# Tuning a nanobody against a 2-hydroxyacid dehydrogenase domain protein

The target is a D-isomer specific 2-hydroxyacid dehydrogenase catalytic domain-containing protein from Actinomycetota, possibly just one domain of it. The binding site spans a strand, nearby loops and helices, and the chain's C-terminal end.

Target sequence: MSVVAYAPDLIDRSKLSAAAPELRFVNRPGDLAAAAVGAELVVVDLARPGVLEVLAEVTAVARVIGFGSHVDRATLEQADAAGCEAMPRSQFFRSLGELLSP

Starting nanobody (VHH, 125 residues): QVQLQESGGGLVQAGGSLRLSCTTSGFRNLIVSLSWFRQAPGEEREFVGEIRVFLETTRYADSVKGRFTISRDNAKNTFYLQMNSLKTEDTAVYYCARPDRGVADRYNPAYYDPWGQGTQVTVSS

Predicted starting complex, target first:
């Protein structure tokens, strides 16, 4: 499975790499749409500046799962409205094997 | 891989109600979003509605709003389509499906994989 991710937190990146060793990271939200072409899944940290602004472009070309704080309902809802499958951070990381398995 | 199976279809009189089930199974599969589609003979698959599991939001096609409700049983990995006030034009094979691509075009069946096998609903006058 080809996976592209924007997740700047180093611990998050380590967990993502362990679950999907061939996953590619992008360094800026602005790079997501181009990198998403041909990707089977895109993963984004919704808490990071710039991510919400690019989501509609990314969801137009790929399936996007986004994780964010469960208490920041507004961010999760905004991502959902843009076509992103938003979920709480704890649920996302608990479910990595199921989400990133081929 | 996730597997989907519909059940609960059958024959019902117009004005009646029916509840369909979509059971999810498979190794290490998590459903974040699930949609119902239907297909009448000679027609393309038509979007009926969707549920986003973690946000608990639902959306419905205009033709079924107020009559159909999607819900989930967390304990059983089962999704439901409650169909009330059924009309003869609701006659179709009903499918559940998971989005495989971005959900910006939720109406396009090409963006869904996997699909269930379908269950027939027949509404008689």
């Amino acid at each position: 499975m080809s996976v592209v991710a924007y997740a700047p937190d180093l611990i998050d990146r380590s967990k993502l790499s362990a679950a999907a060793p061939e996953l590619r990271f992008v360094n800026r939200p602005g790079d997501l749409a181009a990198a998403a072409v041909g990707a089977e899944l895109v993963v984004v940290d919704l808490a990071r500046p710039g991510v919400l602004e690019v989501l509609a472009e990314v969801t137009a070309v790929a399936r996007v799962i986004g994780f964010g704080s469960h208490v920041d309902r507004a961010t999760l809802e905004q991502a959902d409205a843009a076509g992103c499958e938003a979920m709480p951070r704890s649920q996302f990381f608990r479910s990595l094997g199921e989400l990133l398995s081929p | 891989q996730v597997q989907l199976q519909e059940s609960g279809g059958g024959l019902v009189q117009a004005g009646g109600s029916l509840r369909l089930s979509c059971t999810t199974s498979g190794f290490r599969n998590l459903i974040v979003s699930l949609s119902w589609f239907r297909q009448a003979p000679g027609e393309e698959r038509e979007f009926v509605g969707e549920i986003r599991v973690f946000l608990e939001t639902t959306r419905y096609a205009d033709s079924v709003k107020g009559r159909f409700t999607i819900s989930r049983d967390n304990a059983k990995n089962t999704f439901y389509l409650q169909m009330n006030s059924l009309k003869t034009e609701d006659t179709a094979v009903y499918y559940c499906a998971r989005p495989d691509r971005g959900v910006a075009d939720r109406y396009n069946p090409a963006y869904y994989d996997p699909w269930g096998q379908g269950t027939q609903v027949t509404v008689s006058s």

Residues are numbered sequentially along each chain, without an antibody numbering scheme. All structures and effects on binding here are computed estimates, untested by experiment.

At the start, the binder's CDR1 rests L30 against target E98 and L99, while its V32 and S33 meet target E85. In CDR2, R52 and R59 form salt bridges with target D80, F54 lies against target M87 and Q91, and L55 against target R73, L76 and D80. In CDR3, G102 hydrogen-bonds to target A62, V103 touches target G83, and R98 sits near the like-charged target R63.

Each mutant is compared with the baseline, the best design so far. Mutations always refer to the binder.

## R52K

Problem: Is complex formation with the target favored or disfavored by R52K?

Solution: Neither, in the prediction, so the baseline stays. Lysine keeps arginine's packing and salt bridge with target D80, suggesting that either positive group can serve here in CDR2. Binder R101 gains contact with target R63, while binder L55 loses its packing against target R73 and binder R59 its bridge to D80.

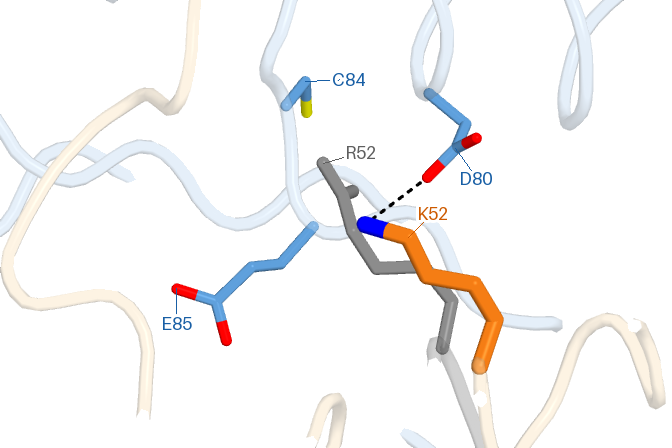
R52K beside target D80, C84 and E85, with the old side chain gray, the new one orange and target residues blue. The close-ups each come from a single predicted structure, whose polar contacts are dashed; the text counts only contacts that most of the models share.

## L30I/S33H

Problem: Were the binder to carry L30I/S33H, how would it fare?

Solution: Likely worse than the baseline, which stands. In CDR1, isoleucine preserves leucine's contacts with target E98 and L99, but histidine loses serine's hydrogen bond to target E85. Binder L55 and R59 also lose their R73 packing and D80 bridge, respectively. Histidine may be too bulky here, though the paired mutations cannot be judged separately.

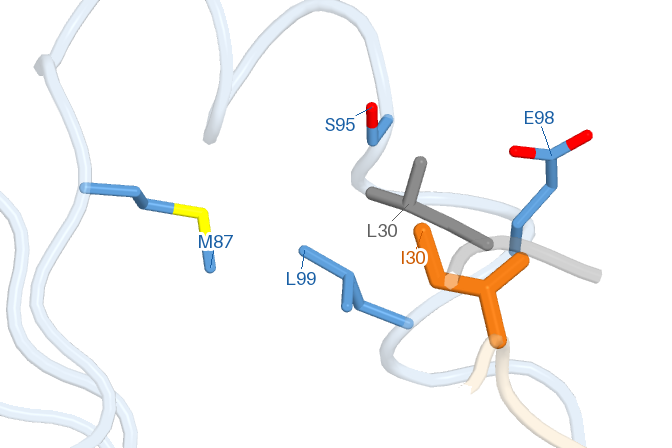
L30I among target M87, S95, E98 and L99.

## T57R/A104L

Problem: Can you tell whether T57R/A104L damages the interface?

Solution: Binding is predicted to hold, and the baseline is unchanged. In CDR2, T57 only grazes target D80, whereas arginine bridges to both E77 and D80. Position 104 in CDR3 trades a light touch on target T59 for light touches on A81 and A82. The new bridges may be offset by losses: binder R59's bridge to D80, and the packing of binder V32 and L55 against target E85 and R73.

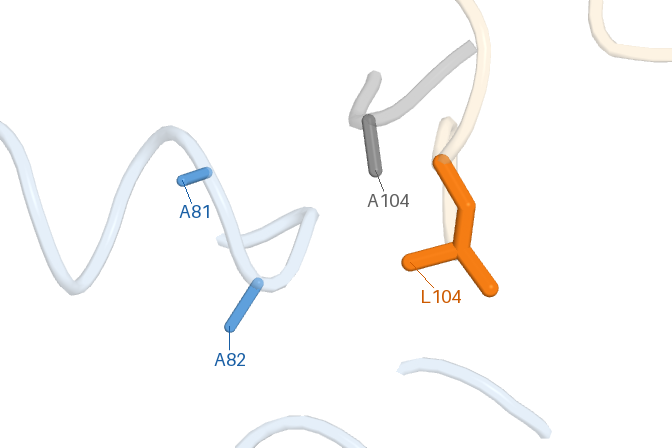
A104L near target A81 and A82, with the old binder overlaid on the new pose.

## V32R/T57Y

Problem: Should V32R/T57Y go into affinity maturation?

Solution: No; it is predicted to undermine binding severely. In the baseline, V32 in CDR1 sits against target E85, and T57 brushes target D80. The mutant cannot be placed reliably, so its contacts are unknown. Both replacements are larger and might crowd the interface, but neither can be singled out.

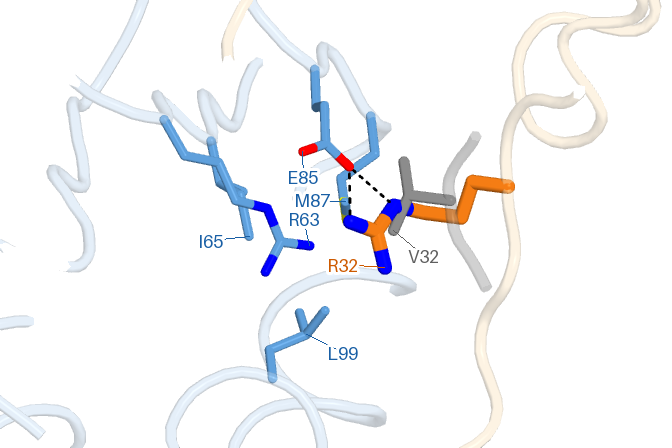
V32R with target R63, I65, E85, M87 and L99.

## N29H/R52K

Problem: Does N29H/R52K favor or disfavor complex formation?

Solution: Neither; modeled binding is about the same, and the pair is left out. N29 in CDR1 has no stable partner, and histidine merely skims target M1, E98, S101 and P102, probably too lightly to matter. K52 retains the bridge to target D80. Binder R101 again gains packing against target R63 as binder L55 loses it against R73.

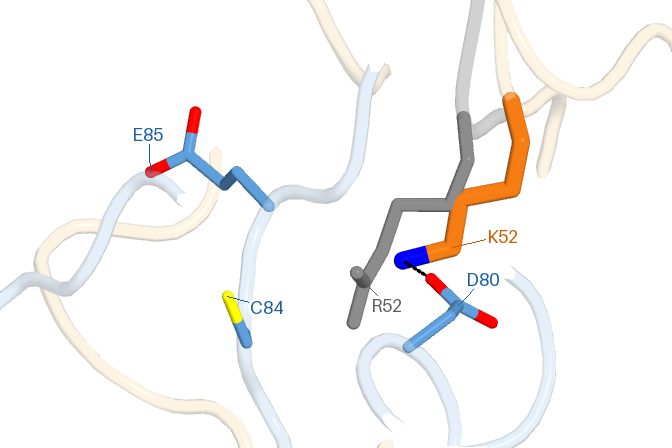
R52K near target D80, C84 and E85.

## S33T

Problem: With S33T, how would the binder compare with the baseline?

Solution: It is expected to bind better, and becomes the new baseline. Serine's hydrogen bond to target E85 gives way to a glancing contact, while binder R28 gains packing against target M1. The local contacts do not explain the gain. Threonine's branched side chain may steady the end of CDR1 while remaining small and polar.

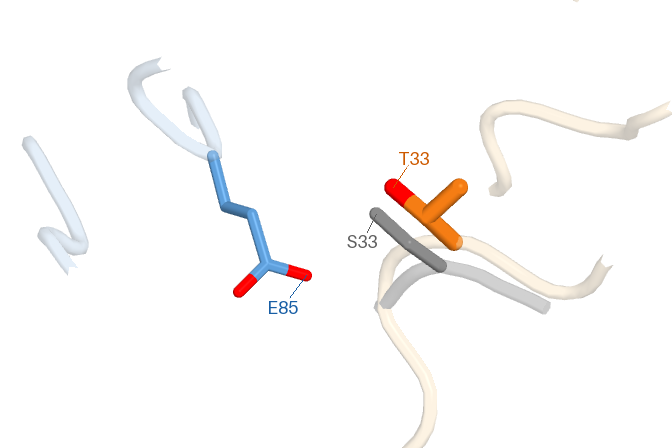
S33T beside target E85.

## R52K with T33 in place

Problem: Does R52K damage the interface of this baseline?

Solution: Yes, predicted binding suffers, so arginine stays. Both residues lie against target D80 and form a salt bridge with it, leaving the drop unexplained by contacts. The same mutation is neutral in the starting design, a reminder that outcomes can depend on the surrounding sequence.

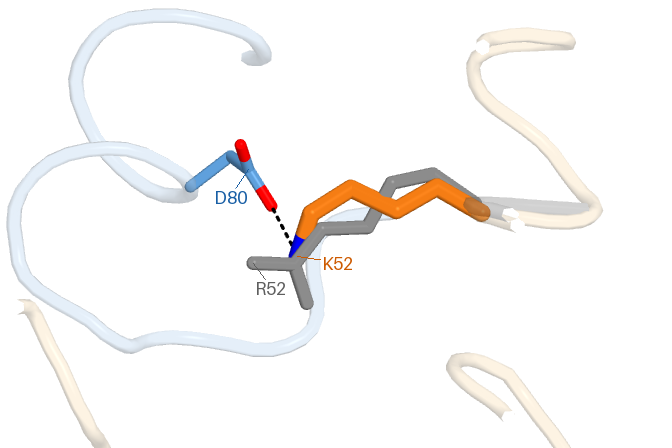
R52K facing target D80.

## T33H

Problem: Does T33H belong in an affinity-maturation round?

Solution: No; computed binding falls sharply, and threonine stays. Threonine lightly touches target E85, whereas histidine finds no lasting contact. This time histidine is tested alone, and its ring plausibly fits poorly in a space that accepts serine or threonine.

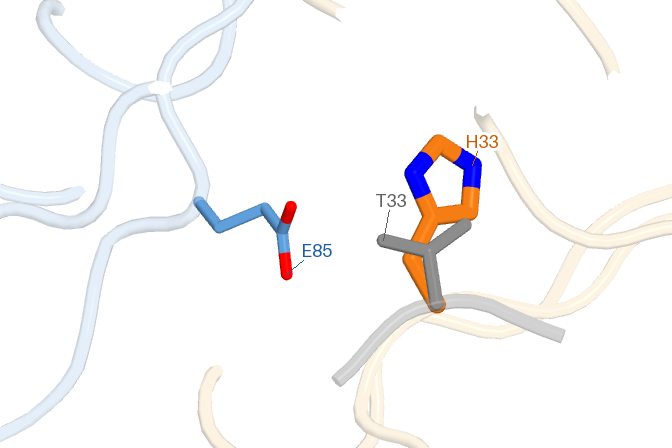
T33H next to target E85.

## R52K/D100N

Problem: Is complex formation favored or disfavored by R52K/D100N?

Solution: Favored, by prediction, and both mutations enter the baseline. K52 preserves the bridge to target D80. In CDR3, D100 has no stable contact, while asparagine just reaches target R63. Since R52K alone hurts this same background, the gain points to D100N. That faint contact explains little, but a neutral amide may be easier to bury than an unpaired carboxylate.

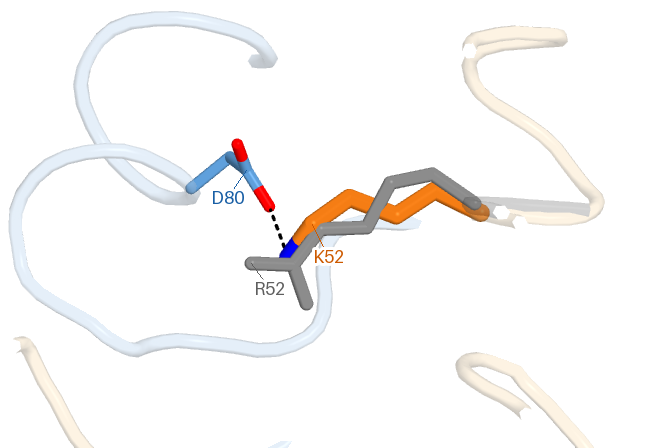
R52K alongside target D80.

## F27V/Y107D

Problem: Were the binder to carry F27V/Y107D, how would it fare?

Solution: Better, in the model, so both are carried forward. Valine in CDR1 rests against target P102 as phenylalanine does, and position 107 in CDR3 has no steady target contact in either form. Elsewhere, binder T33 gains a hydrogen bond to target E85 and binder R106 a salt bridge to target D80, while binder R28 loses its hydrogen bond to the backbone of target S101. The benefit may come indirectly from loop positioning, through either mutation or both.

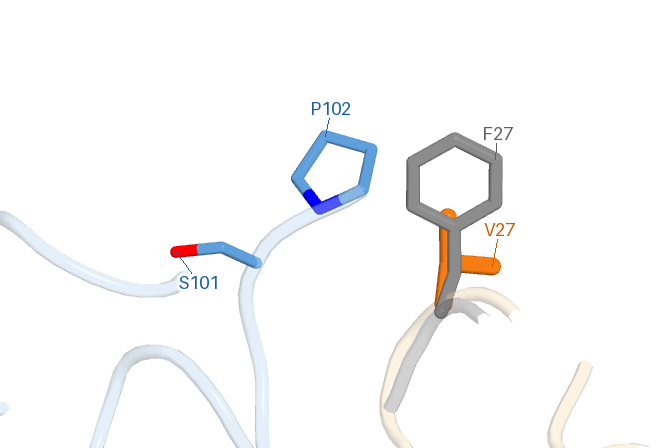
F27V near target S101 and P102.

## R28Y

Problem: Would you say that R28Y damages the interface?

Solution: No, binding is expected to hold, though without a gain the baseline keeps arginine. In CDR1, R28 lies against target M1, L99, L100 and S101; tyrosine covers much the same patch, exchanging L99 for P102. Reaching across the target's chain ends seems to matter more than positive charge.

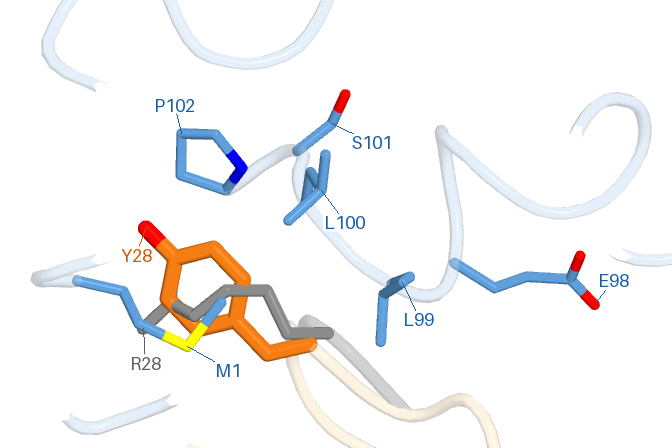
R28Y with target M1 and E98 through P102.

## R98G/P99I

Problem: Should R98G/P99I go forward into affinity maturation?

Solution: No; it weakens modeled binding. Glycine removes the like-charge pairing of binder R98 with target R63, but also their packing. Isoleucine presses against target E85, where proline only brushes R63 and E85. Binder N100 loses its backbone hydrogen bond to R63 and binder V27 its packing against target P102, although binder R28 regains its bond to S101. Adding glycine while removing proline may loosen CDR3 enough to outweigh any electrostatic relief.

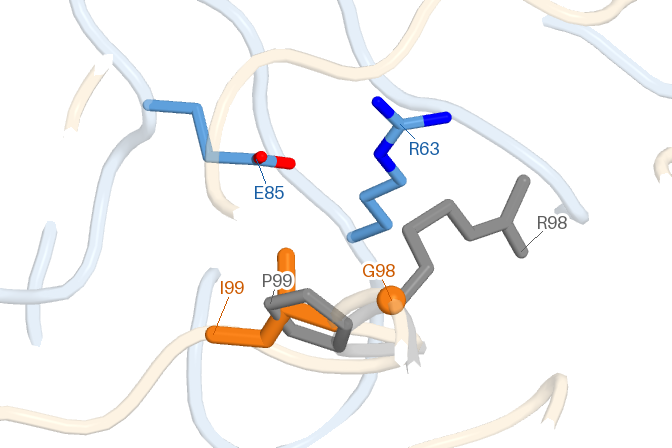
R98G/P99I beside target R63 and E85.

## N100Q/R106H

Problem: Does N100Q/R106H favor or disfavor the complex?

Solution: It is predicted to disfavor it strongly, and is dropped. Q100 lacks asparagine's backbone hydrogen bond with target R63. H106, shorter than arginine and mostly uncharged, loses the bridge to target D80 and the bond to the backbone of target G83. CDR1 also loses contacts with target S95, E98 and P102, despite gaining a bond to S101. Losing both CDR3 anchors could explain the fall, though their shares are unknown.

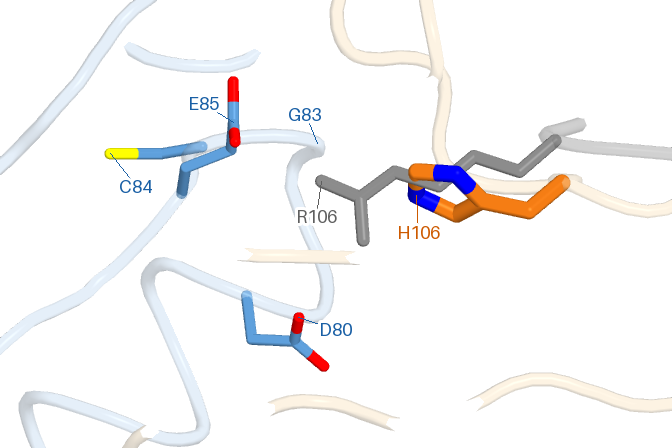
R106H near target D80, G83, C84 and E85.

## R28L

Problem: How would a binder carrying R28L fare against the baseline?

Solution: Far worse, by prediction, so arginine remains. Leucine holds none of arginine's contacts with target M1, L99, L100 and S101. Binder N29 also loses its backbone bond to target E98, and binder L30 its packing against target M87 and S95. Given that tyrosine is tolerated, this position seems to need a long side chain with a polar tip.

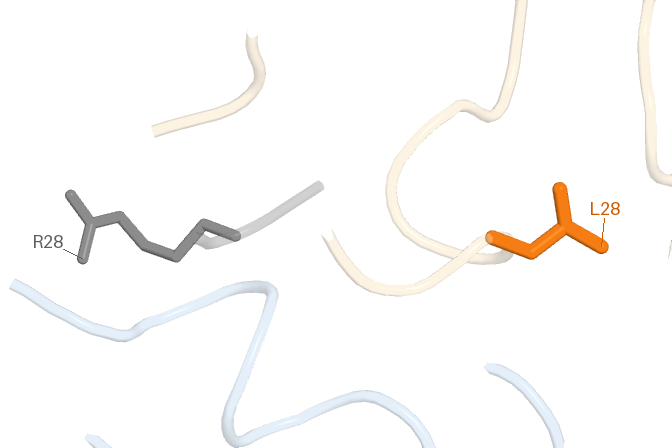
R28L with the old binder overlaid on the new pose and no target residue close enough to draw.

## N100E/R101G

Problem: Can you tell whether N100E/R101G harms the interface?

Solution: It does; computed binding suffers badly, and the baseline stands. E100 only grazes target R63, without asparagine's backbone bond, so an opposite charge does not guarantee a salt bridge. Arginine's packing against target V61 and A62 gives way to glycine's faint contacts with T59, A62 and R63. The binder also loses a hydrogen bond to target E85 and packing against R73, while regaining the S101 bond. Either mutation could be responsible.

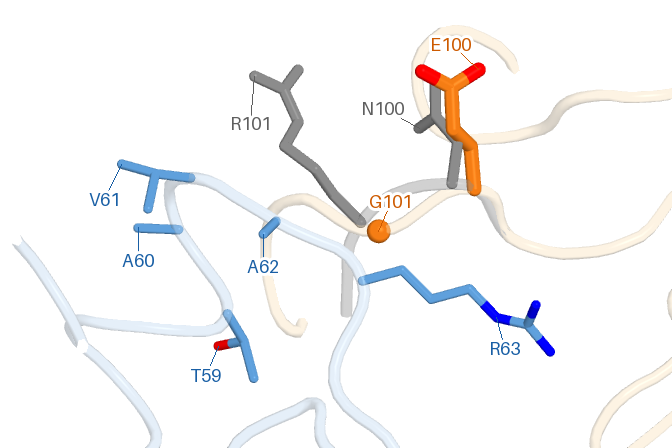
N100E/R101G along target T59 through R63.

## G102S

Problem: Should G102S join the affinity-maturation round?

Solution: No; it is expected to undermine binding. G102 in CDR3 hydrogen-bonds through its backbone to target T59. Serine loses that bonding and merely skims target T59, A62, A82 and G83, and binder L55 loses its packing against target R73. Glycine probably permits a backbone turn that is harder with a side chain attached.

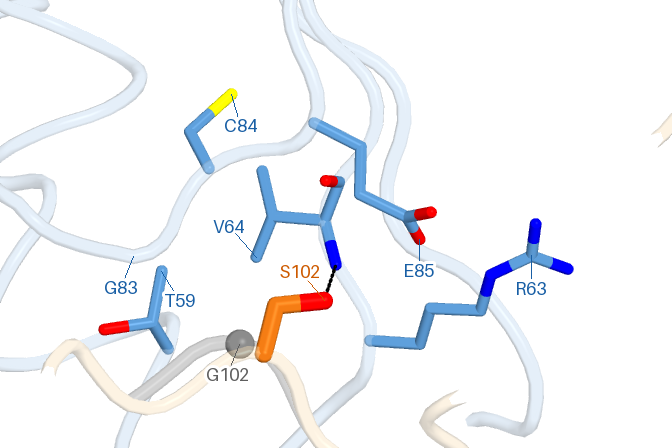
G102S among target T59, R63, V64 and G83 through E85.

## K52I/R101M

Problem: Is complex formation favored or disfavored by K52I/R101M?

Solution: Strongly disfavored in the model, so neither mutation is kept. Isoleucine cannot form lysine's salt bridge and hardly reaches target D80. Methionine brushes target T59 through R63 without arginine's firm contact with V61 and A62. The binder loses a hydrogen bond to target E85, shifts L55's packing from target R73 to E77, and regains the S101 bond. Losing the charge opposite D80 is a plausible cause, but is not tested alone.

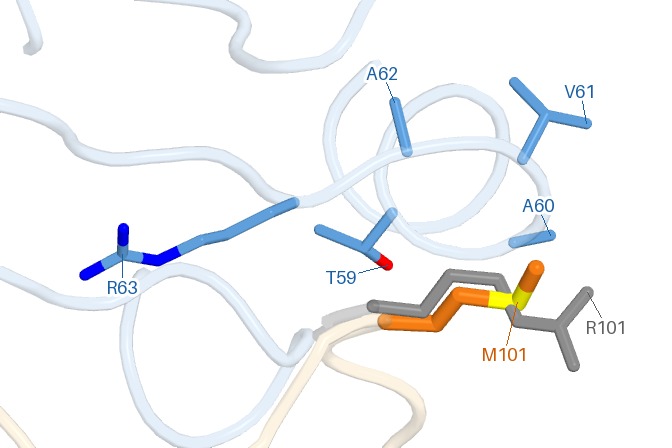
R101M beside target T59 through R63.

## The resulting design

The best design overall carries F27V/S33T/R52K/D100N/Y107D. It is predicted to bind far better than the start, with a confidently modeled interface.

Final sequence: QVQLQESGGGLVQAGGSLRLSCTTSGVRNLIVTLSWFRQAPGEEREFVGEIKVFLETTRYADSVKGRFTISRDNAKNTFYLQMNSLKTEDTAVYYCARPNRGVADRDNPAYYDPWGQGTQVTVSS

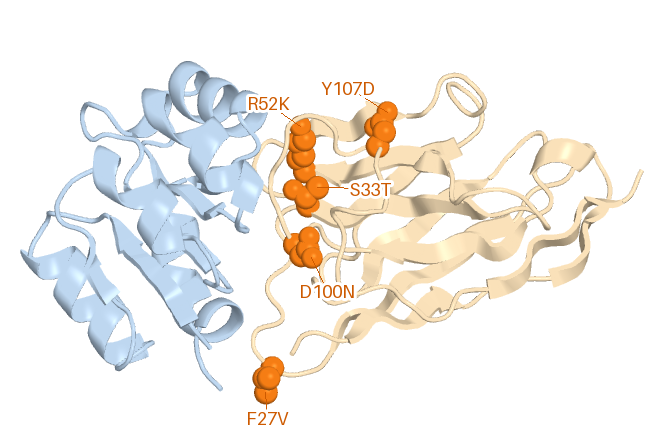
The whole final complex, with the target pale blue, the binder pale orange and side chains that differ from the start as orange spheres.

## What this target wants from a binder

In CDR1, the predictions favor a long side chain at 28, arginine or tyrosine, across the target's chain ends. Hydrophobic L30 and V32 cover the area around target M87, and small, polar threonine is preferred at 33, facing target E85.

In CDR2, the favored designs keep a positive residue at 52 opposite target D80, with the choice of lysine or arginine depending on context. Binder F54 and L55 supply packing around target M87 and L76, though alternatives are untested.

In CDR3, the predictions favor neutral N100 and flexible G102, whose backbones bond to target R63 and T59. The best design also places R101 against target V61 and A62, and R106 as another positive partner for D80. Its V27 and D107 are supported only as a pair.

The models argue against leucine at 28, histidine at 33 and serine at 102. They also disfavor enlarging positions 32 and 57 together, and the paired mutations that remove arginine from 98, 101 or 106. Across these mutants, preserving backbone hydrogen bonds and the loop shapes that support them appears more useful than simply adding a complementary charge.